# Designing a minibinder against an ABM domain-containing protein

The target was an ABM domain-containing protein from Roseobacteraceae.

Target sequence: MKDIVAKTEPITIVVQFQTKPGQQDHAKEVVNRILRDVLAEEGNVNVQMFQDPDDPTKFLFIETFVSKAAETAHTQTPHMQRFYQEIAEPLDGESTLAYWRPYGLFEGAGARTVDFDLPN

Starting binder: MSKEEFRRSGKYSVAKNLLKMIVHRLDDEDLSEEEKKAREEAVELWEELLENPENYSKLMDFYFKEAGELKSFKEFLEALKKIA

Structure prediction before any mutation:
Amino acid sequence: MKDIVAKTEPITIVVQFQTKPGQQDHAKEVVNRILRDVLAEEGNVNVQMFQDPDDPTKFLFIETFVSKAAETAHTQTPHMQRFYQEIAEPLDGESTLAYWRPYGLFEGAGARTVDFDLPN
Amino acid sequence: MSKEEFRRSGKYSVAKNLLKMIVHRLDDEDLSEEEKKAREEAVELWEELLENPENYSKLMDFYFKEAGELKSFKEFLEALKKIA
């Protein structure tokens, strides 16, 4: 077996966190500072970003990578190092990190009608 | 910062997630009993170190300077003992 990173299975991480009251815009700024770099990683498949419609301090991120090795490399990048250091301030309480095996990943017909601008 | 304030802080949360990241990378369905024991001990030591807010910077440095090169839980445990 070759010692290249097995491309056997992509991996998805699910991250949930809550901010201190009034710090949600601060947390969004921290995320915005790294989003382009995350999307530019060779191993990044996509990033989905959510905010609770009833509690603006609650966030959910779903990120898929081409492999376990790609996910590991992601966490070791300089932009993620900055993220981990910066996000500590607006965070409140325990966050969660879970690993999932993507079973399918598809775009539906409506994808063409929903558009989000990348932050500058 | 008091220990109780630290446990509620974002720094504490980040460090707990860094531990999960290391464990996930090193974990395997077929770990030997020696590796399973090393996993338990390494997790326990990380959490023990994290009880002292002064160790936060050391654990962050450990993650970015050393953790990426770890190949086993035994190596993880031995590396943590050196910064303890």

All structures and outcomes below were predicted computationally, and none was tested experimentally.

## Step 1: S9Q, M60S, Y63R

With S9Q, M60S and Y63R in the binder, predicted affinity fell far below that of the starting design. In helix 4, Met60 had rested against target Tyr84, and Tyr63 had hydrogen-bonded to target Thr75 and Gln76. The variant could not be placed reliably, perhaps because serine and arginine offered too little nonpolar surface.

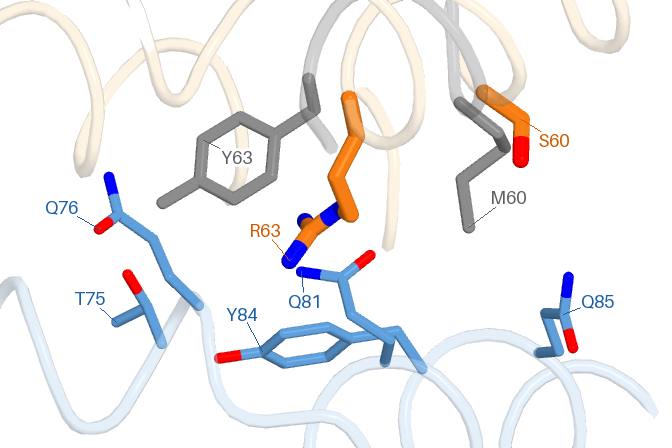
Y63R and M60S near target Thr75, Gln76 and Tyr84, with old side chains gray, new ones orange and target residues blue. Throughout, dashed lines are the polar contacts of just the one model drawn; only those that persist from model to model count as bonds in the text.

## Step 2: N17T, K20N, Y63I, G68A

The combination N17T, K20N, Y63I and G68A ranked worse than the start. In helix 2, positions 17 and 20 lost their hydrogen bonds to target Ser95 and Leu97, while in helix 4, Ile63 kept only a backbone hydrogen bond to target Gln76. Ala68's contact with that glutamine and a new salt bridge from binder Lys16 to target Glu94 apparently did not compensate.

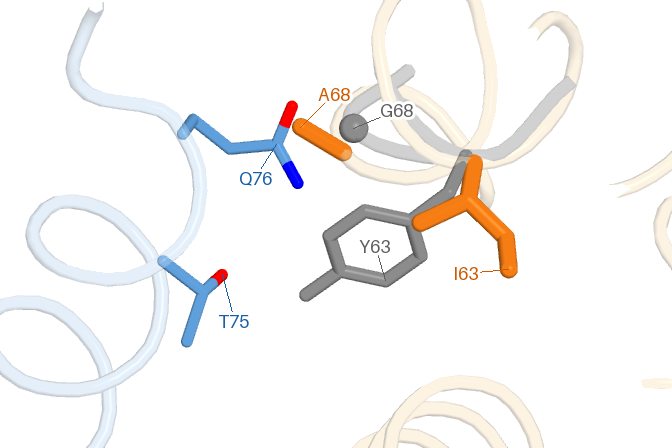
Y63I and G68A beside target Thr75 and Gln76.

## Step 3: R8Y, S13P, H24S, Y63I

R8Y, S13P, H24S and Y63I were predicted to weaken binding greatly, leaving no dependable binding geometry. Ser13 had hydrogen-bonded to target Ser95, and His24 had lain against target Ile11, Lys68 and Tyr99. Proline cannot donate hydrogen bonds and serine is much smaller than histidine, though neither effect was isolated.

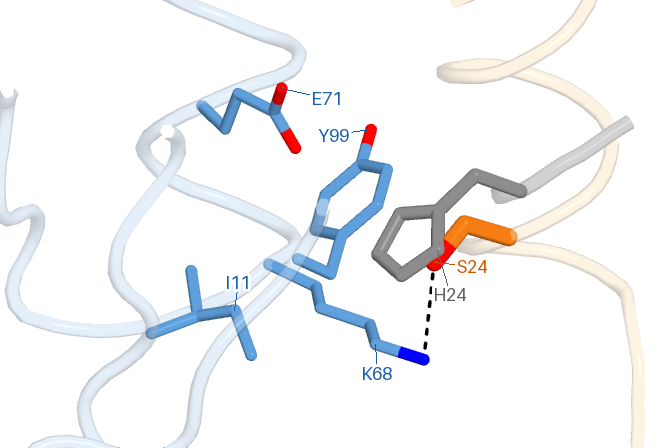
H24S with target Ile11, Lys68, Glu71 and Tyr99.

## Step 4: Y63F

Y63F alone increased predicted affinity and became the current lead. Without its hydroxyl, the ring gave up hydrogen bonds to target Thr75 and Gln76 and settled against target Tyr84. Binder Phe64 also reached target Gln85, and Ser13 met target Gly93. Aromatic packing seemed more valuable here than the polar contacts it replaced.

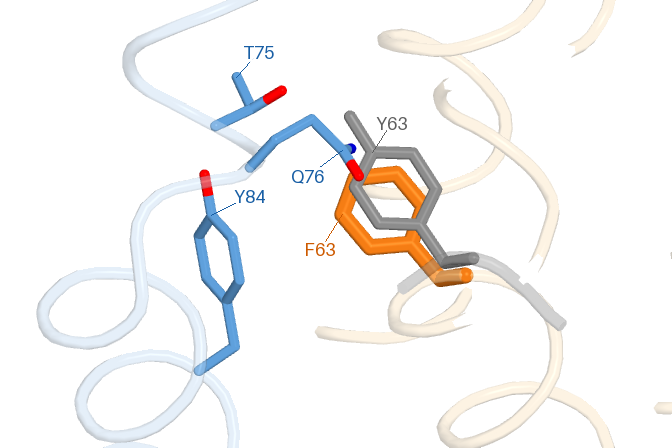
Y63F among target Thr75, Gln76 and Tyr84.

## Step 5: F6I, K11Y, S13P, F63Y

The variant carrying F6I, K11Y, S13P and F63Y scored far below the current lead. Ile6 stayed off the interface, and Tyr11 leaned on target Ala88. Pro13 lost the hydrogen bonds to target Ser95, while Tyr63 undid the previous substitution; both plausibly contributed.

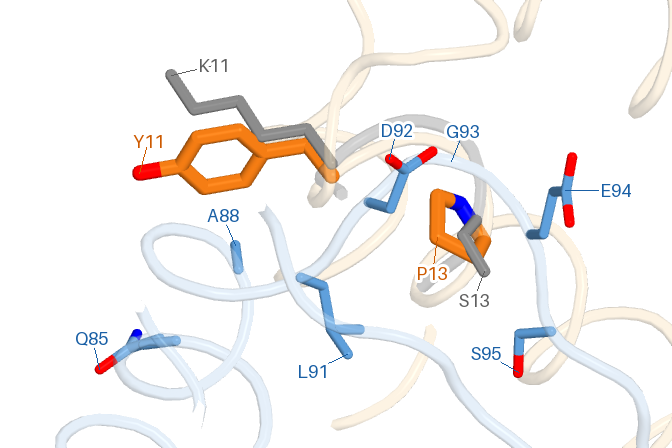
S13P and K11Y near target Ala88, Gly93 and Ser95.

## Step 6: R8Y, K11A, V14A, N17F

Predicted affinity decreased sharply with R8Y, K11A, V14A and N17F, and no trustworthy complex emerged. Val14 had fitted against target Tyr84 and Ala88, and Asn17 had hydrogen-bonded to target Ser95. Shrinking one while enlarging the other may have spoiled the fit of helix 2.

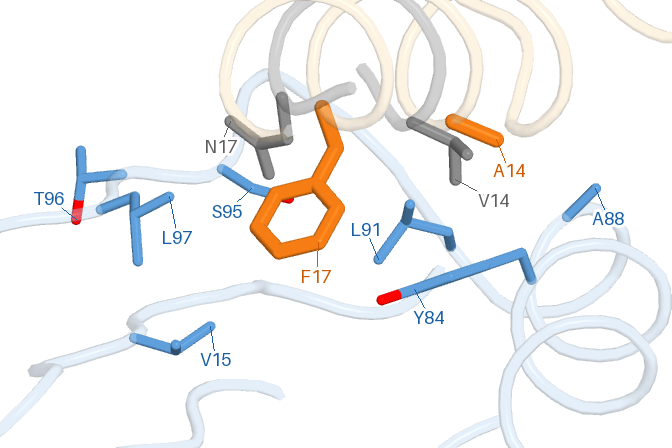
N17F and V14A facing target Tyr84, Ala88, Ser95 and Leu97.

## Step 7: R8S, Y56V, F63R, G68T

Together, R8S, Y56V, F63R and G68T ranked much worse than the current lead. Ser8 preserved the main-chain hydrogen bond with target Gly93, and Thr68 engaged target Gln76. However, Arg63 only grazed target Tyr84, and binder Val14 and Val56 made no steady contact with it. A charged residue at 63 probably suited this patch poorly.

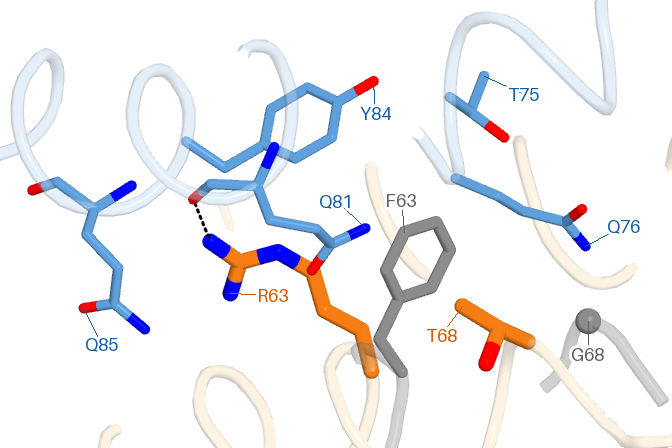
F63R and G68T near target Gln76, Gln81 and Tyr84.

## Step 8: R7I, K11L, V14L, R25K

R7I, K11L, V14L and R25K brought a large fall in predicted affinity. Contact with target Ala88 passed from binder position 14 to Leu11, and Met60 lost target Tyr84. Contacts at positions 7 and 25 were unchanged, so the larger leucine at 14 may have disturbed the packing.

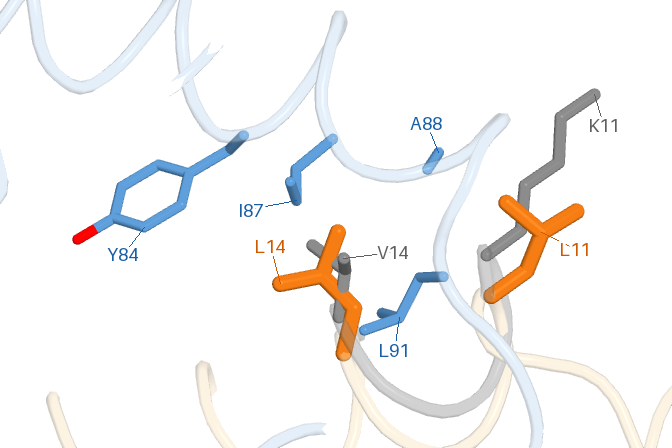
V14L and K11L beside target Tyr84 and Ala88.

## Step 9: R8K, R25K, L49I

Predicted affinity rose with R8K, R25K and L49I, which joined Y63F in the current lead. Lys8 retained the backbone bond to target Gly93, Lys25 still met target Lys68 and Thr72, and Ile49 in helix 3 lay outside the interface. Binder Gly10 gained a main-chain hydrogen bond with target Leu91, while His24 lost target Ile11. The new bond may have helped, but the substituted residues' own contacts did not explain the gain.

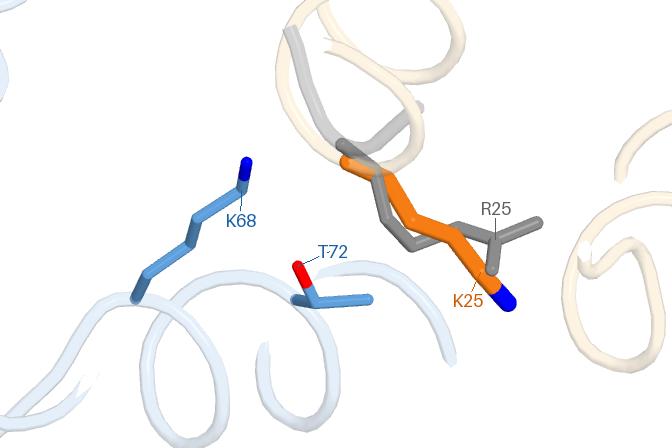
R25K beside target Lys68 and Thr72.

## Step 10: H24N

H24N scored about level with the current lead and was not kept. Asn24 still touched target Tyr99 and held the backbone bond to target Lys68. New hydrogen bonds to target Gly93 and Leu97 may have offset contacts lost by binder Val14 and Lys25.

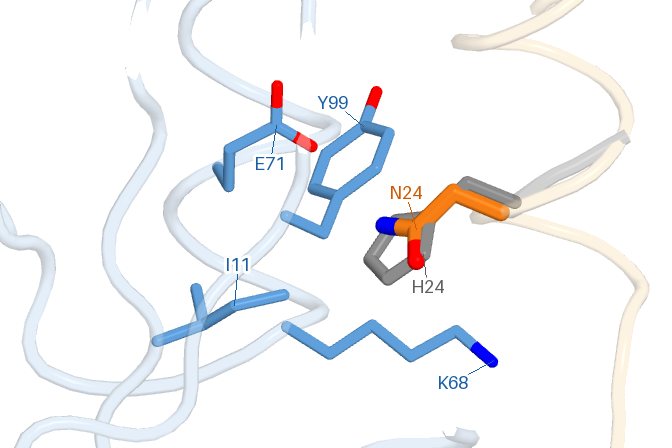
H24N near target Lys68 and Tyr99.

## Step 11: N17L

N17L left predicted affinity essentially unchanged, so the current lead stood. Leucine exchanged the hydrogen bond to target Ser95 for packing against Ser95 and Thr96 on that strand, apparently an even trade.

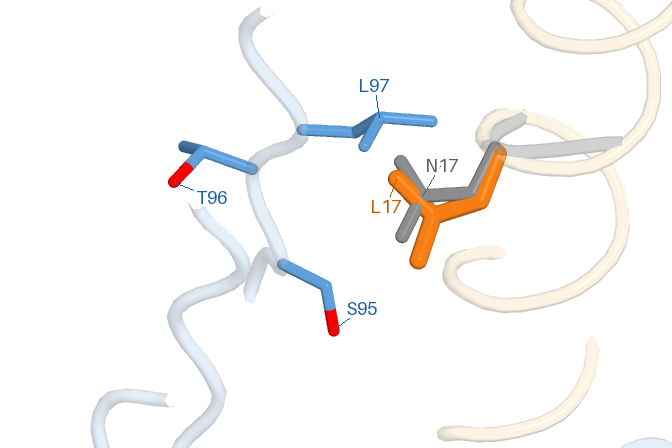
N17L along target Ser95, Thr96 and Leu97.

## Step 12: K8R, V14I, K25M, F63Y

K8R, V14I, K25M and F63Y were predicted to weaken binding. The first three kept their partners, but Tyr63 turned back to target Thr75 and Gln76. Binder Leu18, Met60 and residue 63 all lost contact with target Tyr84, a likely source of the decline.

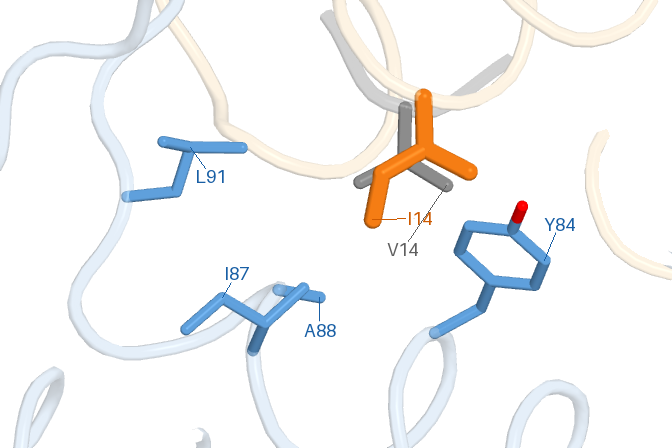
V14I with target Tyr84, Ile87, Ala88 and Leu91.

## Step 13: D28P, D30N, F63I, F64L

With D28P, D30N, F63I and F64L, the design ranked far worse than the current lead. In the binder's loop, Pro28 merely brushed target Lys68, and neutral Asn30 lost a salt bridge to target Lys2. In helix 4, neither aliphatic replacement retained the contact with target Tyr84. The missing charge and the missing rings could both have mattered.

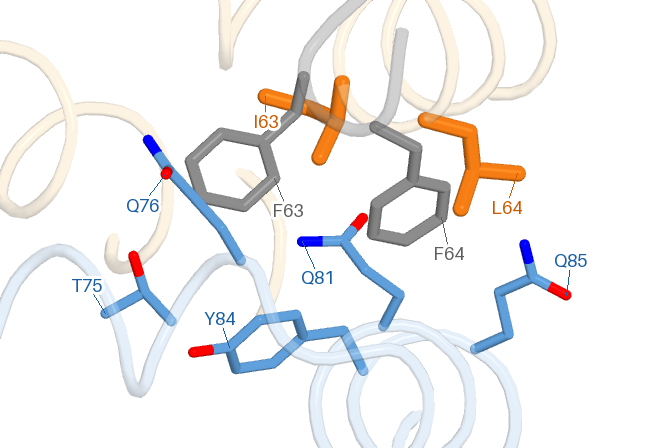
F64L and F63I near target Gln81, Tyr84 and Gln85.

## Step 14: N17G, M21E, D28S

Predicted affinity held roughly steady with N17G, M21E and D28S, which were not carried forward. Gly17 lost the bond to target Ser95, and Ser28 made no lasting contact. Glu21 left target Tyr84 and sat near the like-charged target Glu71, but its hydrogen bond to target Tyr99 may have balanced these costs.

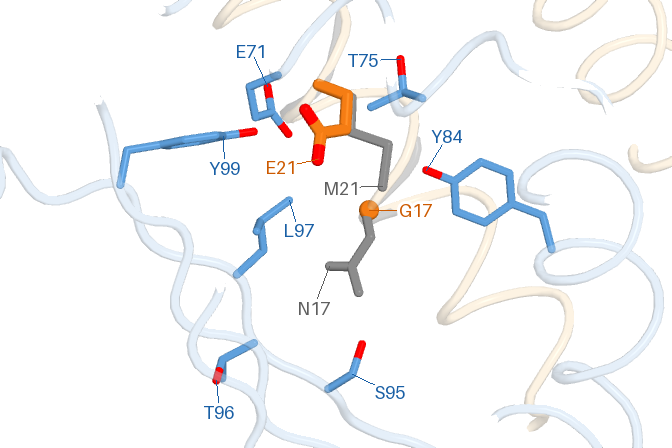
M21E and N17G with target Glu71, Ser95, Leu97 and Tyr99.

## Step 15: N17L, K36E, E40K, M60F

The set N17L, K36E, E40K and M60F scored above the current lead and replaced it. Leu17 spanned target Ser95, Thr96 and Leu97. Phe60 covered target Gln81 as well as Tyr84 and Gln85, while binder Phe63 left Tyr84. Binder Ser9 and Lys16 gained hydrogen bonds to the backbone of target Gly93.

Since N17L alone had been neutral, Phe60 was a plausible contributor. Its effect was not separated from that of Leu17 or the helix 3 charge swaps, which lay outside the interface.

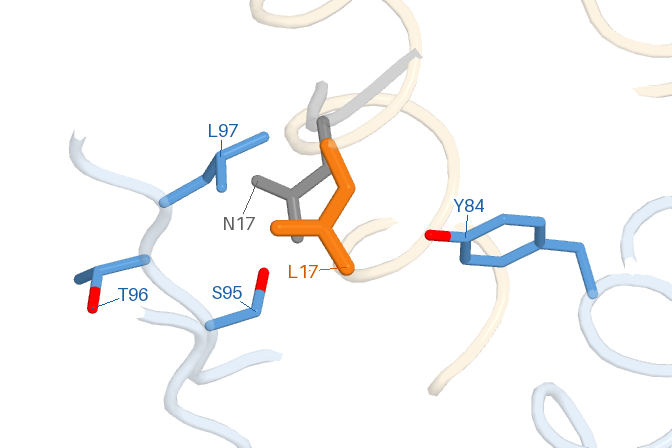
N17L with target Tyr84, Ser95, Thr96 and Leu97.

## Step 16: K25R

K25R ranked about the same as the current lead and was not adopted. Arginine kept the contact with target Thr72 but lost the backbone bond to target Lys68, suggesting that this bond was dispensable.

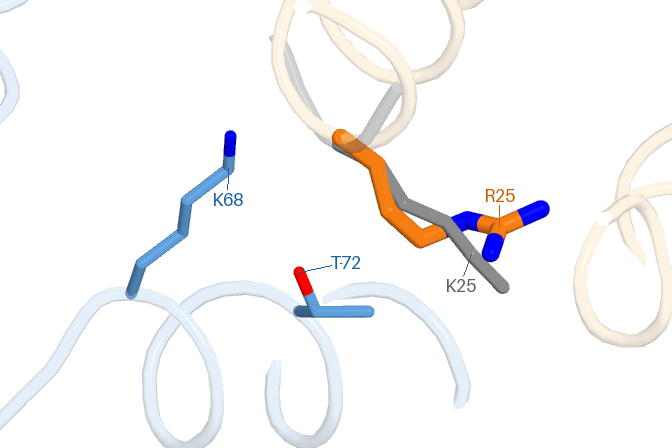
K25R beside target Lys68 and Thr72.

## The final design

The best design came from step 15 and carried R8K, N17L, R25K, K36E, E40K, L49I, M60F and Y63F. Its predicted affinity was far above that of the start, and its interface was modelled with confidence.

Final binder: MSKEEFRKSGKYSVAKLLLKMIVHKLDDEDLSEEEEKARKEAVELWEEILENPENYSKLFDFFFKEAGELKSFKEFLEALKKIA

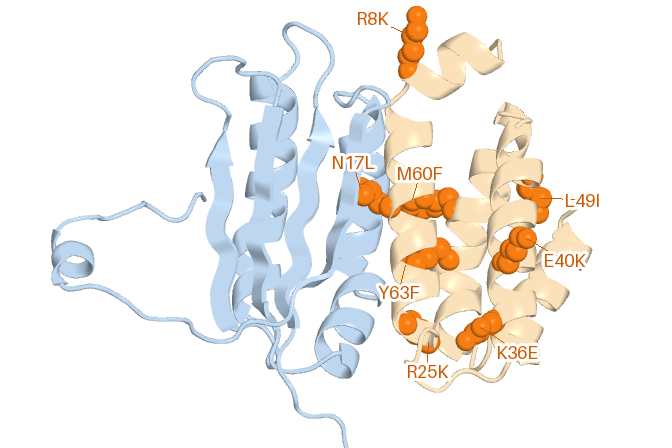
The final complex, with the target pale blue, the binder pale orange and side chains that differ from the start as orange spheres.

## What this target wants from a binder

The predictions favored phenylalanines at binder positions 60, 63 and 64, covering the target's helical surface from Thr75 to Gln85. The clearest evidence was for phenylalanine over tyrosine at 63, the only gain traced to a single substitution.

Along helix 2, they favored a compact valine at 14 against target Tyr84 and Ala88, and a hydrogen-bonding serine at 13 facing target Ser95. Binder residues 8 to 10 held target Leu91 and Gly93 through the backbone. Other binder positions were more permissive: 17 accepted leucine or asparagine, 24 histidine or asparagine, and 25 lysine or arginine. Met21 bridged target Thr75, Tyr84 and Leu97, though glutamate was tolerated in one combination.

The predictions disfavored designs with proline at 13, a smaller or larger residue at 14, serine at 60, or nonaromatic residues at 63 and 64. These warnings came from combined substitutions, so each remained an inference.